Client: The target is an ASCH domain-containing protein from an unclassified Arthrobacter, with this sequence: MTYYTGSQAAAGQGGVLISIRTRFVRAILDGSKTFELRRKVPRHAAGLDIIVYSSGGDKAIVARAKVSEVATGTPEAIWNQFEIHLGVTRKEFDDYFLGAEVAHALKLENVTASQRPVPLTELRTDHGLEPPQSWRYLQADSYARLLATVNEDHSSH

The starting antibody Fv is: VH: QVQLVESGGGVVQPGRSLRLSCAASGFTFSSYFMHWVRQAPGKGLEWVAVILHGGIYPYYADSVKGRFTISRDNSKNTLYLQMNSLRAEDTAVYYCARNSGGRSVQSNYLAIWGQGTMVTVSS VL: DIQMTQSPSTLSASVGDRVTITCRASQSNKLMLAWYQQKPGKAPKLLIYKASTLQSGVPLRFSGSGSGTEFTLTISSLQPDDFATYYCQQNKFPLTFGQGTKVEIK

In silico complex, binder last:
């Protein structure tokens, strides 16, 4: 089991837009799910800022978080270490990692709900972005613009 | 001054419905998670439900899940609790409360409370 | 769900006494407890949040401590205004309260 901690995110860097199914987003937002699972992760994922697109039901950006730690190991090692924090059943976990030799668990910290949902249509028309199948890098200026929308206060002018 | 005022309590028979309201003033209502907490006569506090500031992702205590619906109207600065299939054990003072952690989902503490509204469910 | 077990249920004390109330969580989940005071016929009043931070306007005789599964509220020298019922509350959804501790005049 290998752990990477977020010692590093340079100021002015971009971020990651990550797609997470709505029921898991609900668990992230209620605090019962503190680790997100992936077969593949961005290079240097520890320390990254992420913007969360809720796929399936919401079809909107609804939250942001920081990846403070990435644990990498076999699927069984990840399950044994983190099972109560994953927000998935053993069957769901096994189905997701079927045939995988490596699993990644991304620790989510500083989870913050967006001021309002940013719907898919707005993401497309105002930001020129498509939600990823899993995750995608955002360039620094695209990230900054999207983050400003995510933090927008309706009562502020 | 920050204020929460509950209304809609009363005496109802088991199996009936009641809708509570909570009028908010003195703050940007749409920026806060809002809660219902109840207290049966002579008993302790029981958390009932929360709704996030955008009106999405309601969460409920198991004791009310499927019977109660929390909602909000940000344009009216009003929180609601629709209570269906009421039971004697739902008899309580119902408080609305503002989450003081803002949009952080990991900081849930309640610094602002209403005065409560009494719901009595009896034959 | 995280259950909070509060003790004692009732506590008799005199003005000037040191009072300690304990809450124990059924599981550790990086909890940051809140403590409330409630007087008859009134809404609860927040005293402590994040286990040990005093709410604005709360007297310094109140303090909170603890981590993991065990947390305490301490009143260093009980005053007449402190006779009330006290509740702890854990911060994860679904929120749960301890069953309360009534502090009465001895």
């Amino acid at each position: 089991m290998t752990y990477y901690t977020g010692s590093q995110a340079a100021a002015g860097q971009g971020g990651v837009l990550i797609s997470i199914r709505t029921r898991f987003v609900r668990a992230i937002l209620d605090g019962s799910k503190t680790f997100e699972l992936r077969r593949k992760v961005p290079r240097h994922a520890a320390g990254l800022d992420i913007i969360v697109y809720s796929s399936g039901g919401d079809k909107a950006i609804v939250a942001r978080a920081k990846v403070s730690e990435v644990a990498t190991g076999t699927p069984e090692a990840i399950w044994n270490q983190f099972e109560i924090h994953l927000g998935v059943t053993r069957k769901e976990f096994d189905d997701y990692f079927l045939g995988a030799e490596v699993a990644h668990a991304l620790k989510l910290e500083n989870v913050t709900a967006s001021q309002r949902p940013v719907p898919l249509t707005e993401l497309r028309t105002d930001h020129g972005l498509e939600p990823p199948q899993s995750w995608r890098y955002l360039q620094a200026d695209s990230y900054a613009r999207l983050l400003a929308t995510v933090n927008e206060d309706h009562s502020s002018h | 001054q920050v204020q929460l005022v509950e209304s809609g309590g009363g005496v109802v028979q088991p199996g009936r419905s009641l809708r509570l309201s909570c009028a908010a003033s003195g703050f940007t209502f749409s920026s806060y998670f809002m809660h219902w907490v109840r207290q049966a006569p002579g008993k302790g506090l029981e958390w009932v439900a929360v709704i996030l500031h955008g009106g999405i992702y309601p969460y409920y205590a198991d004791s009310v899940k499927g019977r109660f619906t929390i909602s909000r109207d940000n344009s009216k600065n009003t929180l609601y609790l629709q209570m269906n299939s009421l039971r004697a054990e739902d008899t309580a003072v119902y408080y609305c409360a503002r989450n003081s952690g803002g949009r952080s989902v990991q900081s849930n503490y309640l610094a602002i409370w209403g005065q409560g509204t009494m719901v009595t469910v009896s034959s | 769900d995280i259950q909070m077990t509060q003790s004692p249920s009732t506590l008799s004390a005199s003005v000037g006494d040191r009072v300690t109330i304990t809450c124990r969580a059924s599981q550790s989940n990086k909890l940051m407890l809140a403590w409330y005071q409630q007087k008859p016929g009134k809404a609860p009043k927040l005293l402590i949040y994040k286990a040990s931070t005093l709410q604005s306007g709360v007297p310094l005789r109140f303090s909170g401590s603890g981590s993991g599964t065990e947390f305490t509220l301490t009143i260093s020298s009980l005053q007449p205004d402190d006779f009330a019922t006290y509740y702890c509350q854990q911060n994860k959804f679904p929120l749960t309260f301890g069953q309360g501790t009534k502090v009465e005049i001895k």

Consultant: All the structures and binding effects we discuss are computed, not measured.

Client: Numbering sequentially along each chain, with H: for heavy, L: for light and no prefix for the target, what does H:S104→Q in CDR-H3 do?

Consultant: It is predicted to strengthen binding greatly, and this mutant becomes the working design. The starting antibody has no reliable placement on the target, whereas this one does. Glutamine reaches farther than serine, yet it only grazes the loop residues N110, V111 and T112, so its own contacts don't explain a gain this large.

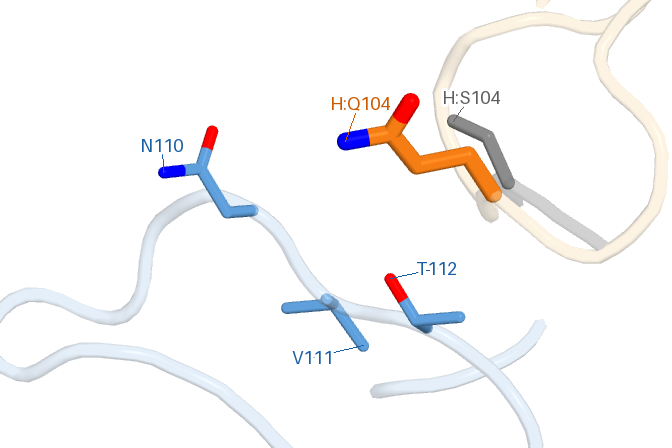
H:S104→Q beside N110, V111 and T112, with the old side chain in gray, the new in orange and target residues in blue. Throughout, dashed lines are the polar contacts of just the one model drawn; only those that persist from model to model count as bonds in the text.

Client: What about H:Y57→H in CDR-H2?

Consultant: Predicted binding weakens sharply, so the tyrosine stays. H:Y57 rests against V25, R26 and L29 in a helical stretch, as well as D58 and V62, and hydrogen-bonds to S54 and D58. With histidine, the antibody can no longer be placed with confidence. The smaller, more polar ring probably cannot both cover that partly hydrophobic patch and reach the polar partners.

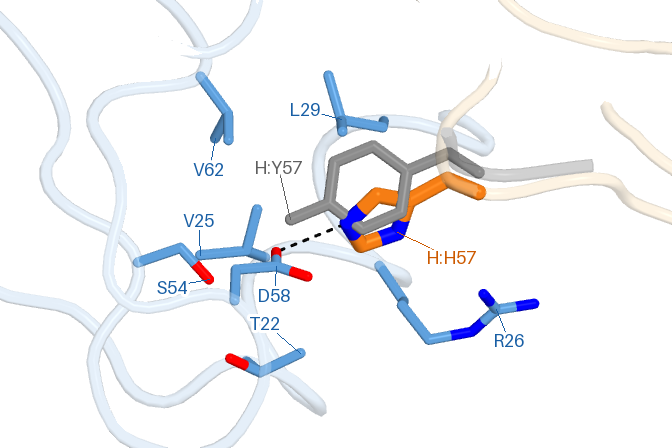
H:Y57→H with the target's V25, R26, L29, S54, D58 and V62.

Client: How does H:H53→N/L:K92→R fare?

Consultant: The pair is predicted to strengthen binding substantially, and both changes join the working design. In CDR-H2, histidine lies against A113, S114 and Q115 and hydrogen-bonds to the backbone of S114 and Q115. Asparagine keeps those bonds with less bulk. In CDR-L3, lysine only skims D30, G31 and T34, while arginine settles against G31 and bonds to its backbone. A hydrogen bond from L:N29 to H85 is lost. Both new side chains seem suited to exposed loop backbone, but neither can be credited alone.

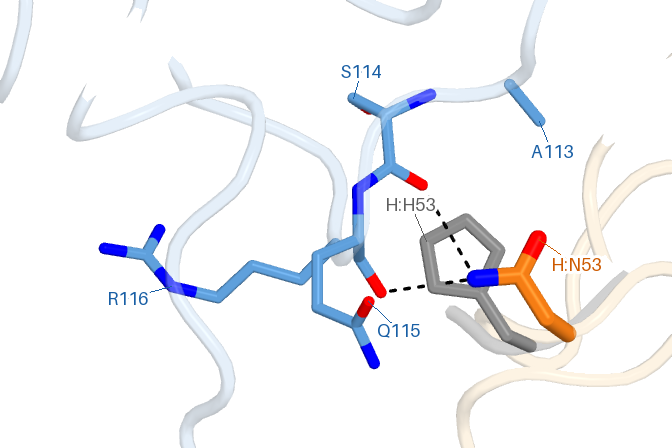
H:H53→N alongside the target loop from A113 to R116.

Client: And H:Y59→G/H:R103→I?

Consultant: That mutant is predicted to bind far more weakly and is set aside. H:Y59 lies across R26 and D30 and bonds to the R26 backbone. H:R103 runs along T112, A113 and Q115, bonding to the A113 backbone and to Q115. Glycine removes the ring, and isoleucine's side chain cannot form hydrogen bonds. The mutant has no dependable docked structure, and either loss could be responsible.

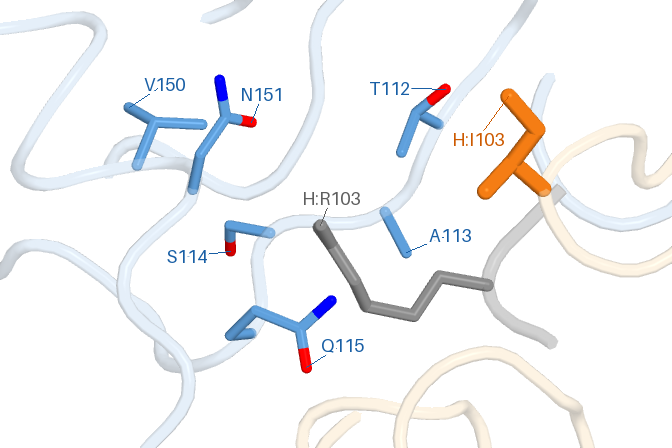
H:R103→I with T112 through Q115, V150 and N151.

Client: What happens in CDR-H1 with H:S30→K/H:F33→W?

Consultant: A large drop in binding is predicted, so neither change is kept. In the working design, the H:S30 backbone bonds to Q115, and H:F33 sits against A113. Larger side chains may crowd that loop, but the mutant's placement is too uncertain to show what happens.

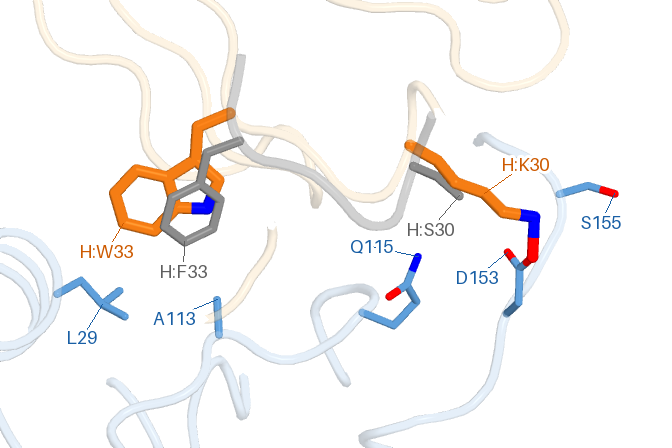
H:S30→K/H:F33→W with L29, A113 and Q115.

Client: And the neighbouring change, H:S31→R?

Consultant: Predicted binding is essentially unchanged, and the working design keeps serine. Serine hydrogen-bonds to Q115, whereas arginine merely brushes it, which suggests that this particular bond contributes little.

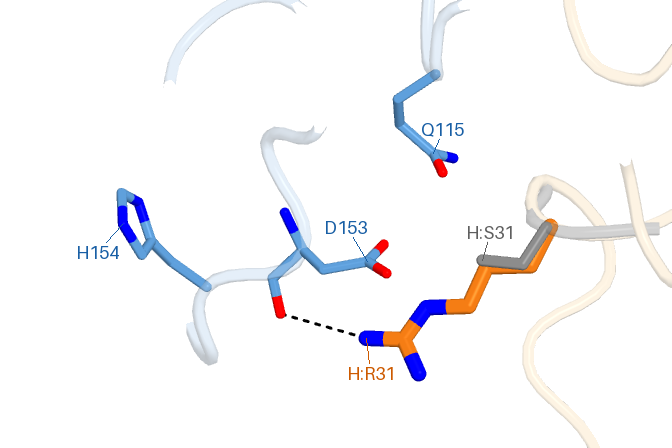
H:S31→R with Q115, D153 and H154 of the target.

Client: What does H:N53→Y do?

Consultant: It is predicted to weaken binding greatly, so asparagine remains. Tyrosine spreads over the loop from A113 to P117 and bonds to S114 and the V62 backbone. However, asparagine's bonds to the S114 and Q115 backbone disappear, as do the H:S30 bond to Q115 and the H:R103 contact with T112. The ring apparently gains surface by disturbing a more useful arrangement along the loop.

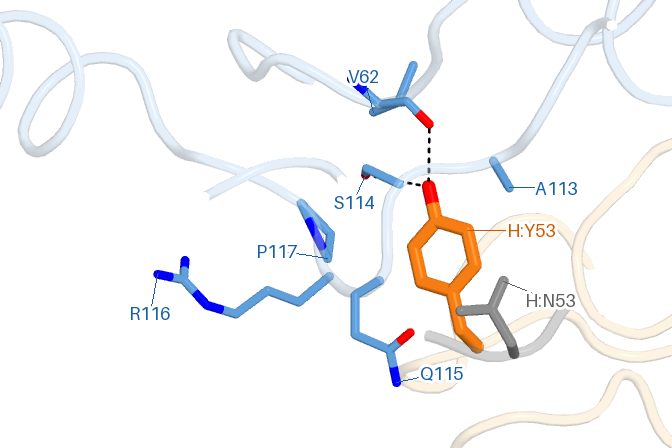
H:N53→Y with V62 and A113 through P117.

Client: How about H:R103→G/L:F93→I?

Consultant: Binding is expected to be much weaker, and the mutant is dropped. Glycine retains the main-chain pairing with A113 but loses everything the arginine side chain supplies. Isoleucine still touches D30, though without the backbone-to-backbone bond that L:F93 makes there. H:S30 and H:N53 also lose bonds to Q115, while H:I56 gains contact with V62. With losses on both chains, the cause cannot be assigned to one change.

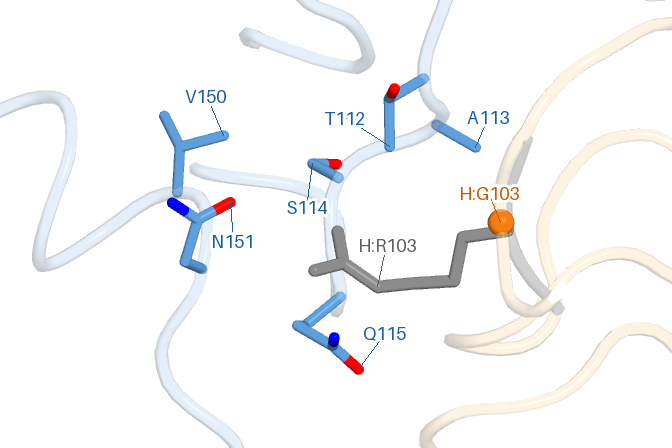
H:R103→G with the target loop from T112 to Q115.

Client: What comes of H:S31→R/H:G54→M?

Consultant: Together they are predicted to strengthen binding, and both enter the working design. Glycine hardly reaches Q115, whereas methionine extends across the strand residue V62 and the loop residues S114, R116 and P117. H:R31 again gives up serine's bond to Q115. Because that change is neutral alone on the same background, methionine is the likely source of the gain, its flexible nonpolar chain suiting valine and proline. Elsewhere, L:N29 regains its bond to H85, and H:Y57 loses contact with V25.

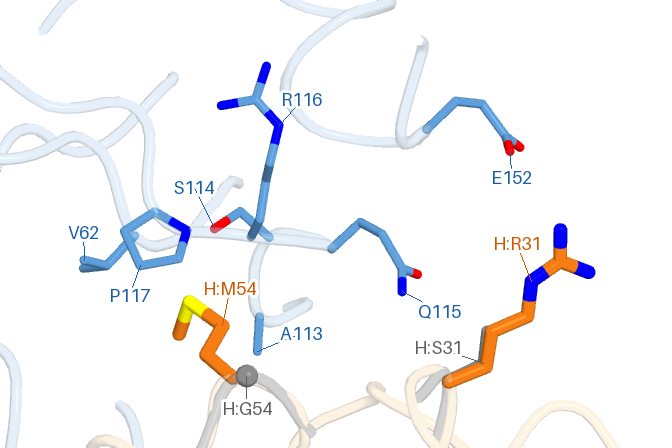
H:S31→R/H:G54→M with V62 and A113 through P117.

Client: And H:L52→I/H:R103→D?

Consultant: The prediction is a steep loss of binding, so neither is adopted. H:L52 nestles against L29, which the differently branched isoleucine scarcely reaches. Aspartate keeps the T112 contact, the main-chain pairing with A113 and a bond to Q115, but lacks arginine's packing along A113 and Q115 and its side-chain bond to A113. H:S30 and H:N53 lose bonds to Q115 too, and added contacts from H:I56 and H:Y57 don't compensate. Every mutant replacing H:R103 fares badly, suggesting that its reach and hydrogen bonding matter, although each carries a second change.

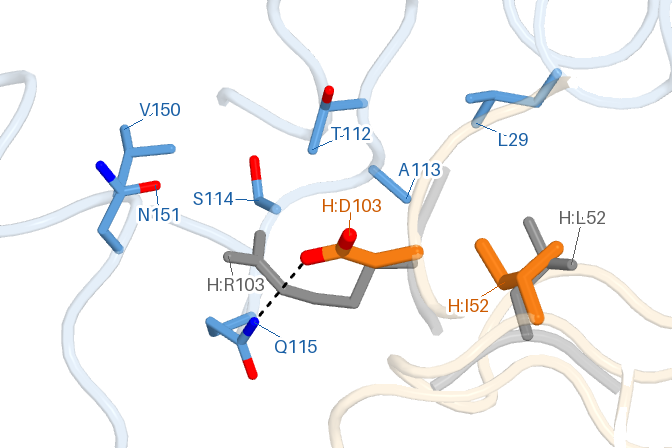
H:L52→I/H:R103→D with the target's L29 and T112 through Q115.

Client: What about L:N29→Y in CDR-L1?

Consultant: It makes no appreciable difference to predicted binding, and asparagine is retained. A hydrogen bond to the target's H85 gives way to ring packing against the helical I84 and H85. The two interactions may be comparable, or this spot may matter little.

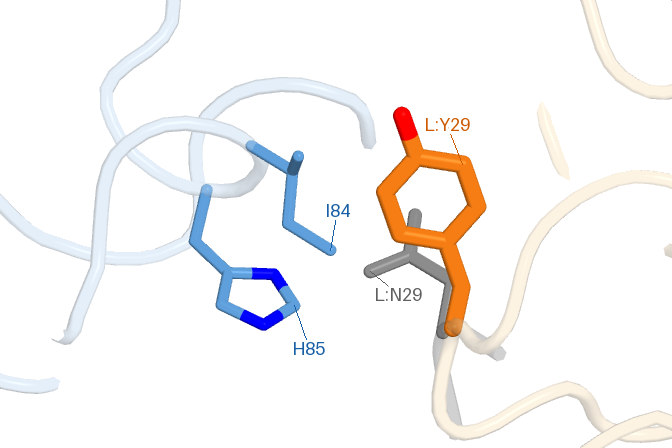
L:N29→Y beside the target's I84 and H85.

Client: How does H:S30→Q/H:V105→M turn out?

Consultant: It is predicted to weaken binding severely, leaving the working design as it is. Glutamine keeps the backbone bond to Q115 but loses the one serine's side chain now makes. Methionine, like valine, touches L29 and V111 and pairs with the V111 backbone. Nearby, H:L52 loses contact with L29, and H:M54 with V62. The longer side chains may displace their neighbours, though the contacts only partly explain so large a fall.

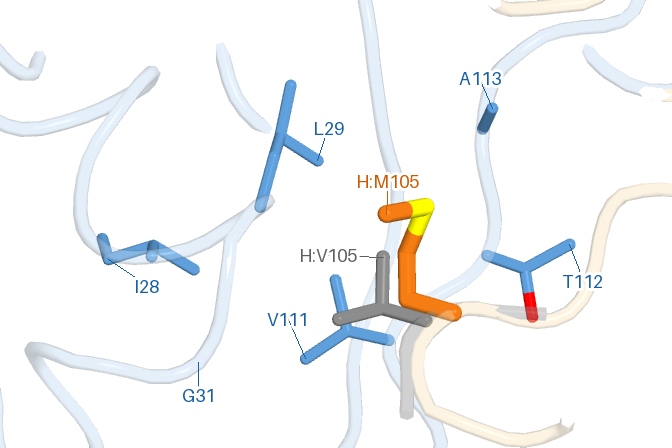
H:V105→M with the target's I28, L29, G31 and V111 through A113.

Client: What of H:M54→D/H:Q106→N?

Consultant: Weaker binding is predicted, and the pair is not carried forward. Aspartate keeps only P117 among methionine's partners. In CDR-H3, glutamine lies against G31 and bonds to its backbone, while the shorter asparagine just skirts D30 and G31. L:R92 also loses its packing against G31. Reduced contact at either site could account for the decline.

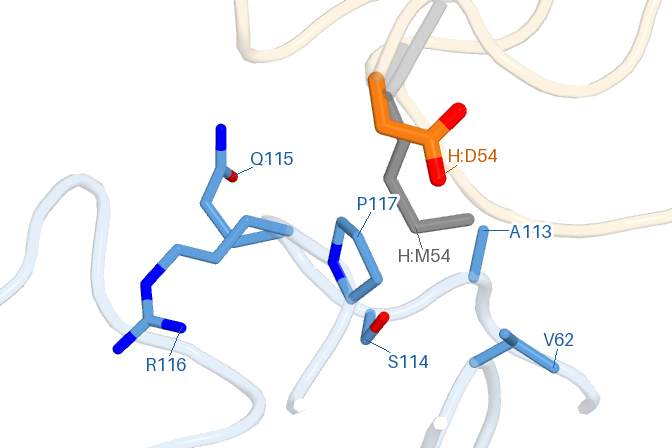
H:M54→D with V62, S114, R116 and P117.

Client: And H:M54→N/L:N29→I?

Consultant: Predicted binding holds about level, so the working design stands. H:N54 loses V62 but still meets R116 and P117 and adds hydrogen bonds to S114. L:I29 makes no lasting contact, giving up the H85 bond. H:I56 picks up D58 and V62, H:Y57 trades V62 for T22, and H:Y59 stops packing against R26. Position H:54 therefore seems to accept a neutral polar side chain too, although the two changes could offset each other.

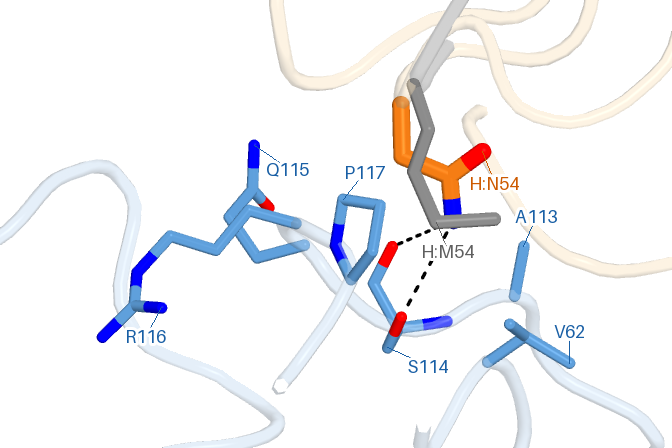
H:M54→N with V62, S114, R116 and P117.

Client: Which design is best overall?

Consultant: The one carrying H:S31→R/H:H53→N/H:G54→M/H:S104→Q/L:K92→R. It has a confidently modelled interface and is predicted to bind far more strongly than the start. Its sequence is: VH: QVQLVESGGGVVQPGRSLRLSCAASGFTFSRYFMHWVRQAPGKGLEWVAVILNMGIYPYYADSVKGRFTISRDNSKNTLYLQMNSLRAEDTAVYYCARNSGGRQVQSNYLAIWGQGTMVTVSS VL: DIQMTQSPSTLSASVGDRVTITCRASQSNKLMLAWYQQKPGKAPKLLIYKASTLQSGVPLRFSGSGSGTEFTLTISSLQPDDFATYYCQQNRFPLTFGQGTKVEIK

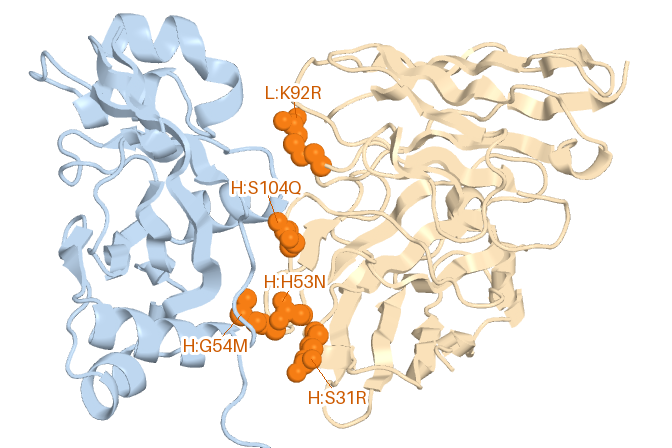
The whole final complex, with the target pale blue, the binder pale orange and side chains that differ from the start as orange spheres.

Client: So what does this target want from a binder?

Consultant: Along the loop from V111 to Q115, the predictions favor hydrogen bonds, many to the target's backbone. They come from a small serine at H:30, a compact asparagine at H:53, a long arginine at H:103 and the main chain of H:V105. Glutamine is preferred to serine at H:104, for unclear reasons. At H:54, they favor a side chain reaching R116 and P117, such as methionine or possibly asparagine.

Around R26 to G31, they favor tyrosine at H:57 and probably H:59, with nonpolar H:L52 and H:V105 against L29. L:F93 meets D30, and the long polar H:Q106 and L:R92 reach G31.

The clearest things to avoid are histidine at H:57 and tyrosine at H:53. Paired changes also argue, less directly, against replacing H:R103, putting aspartate at H:54, shortening H:Q106, or enlarging H:S30, H:F33 or H:V105. Extra contact is not predicted to help when it costs the hydrogen bonds around Q115.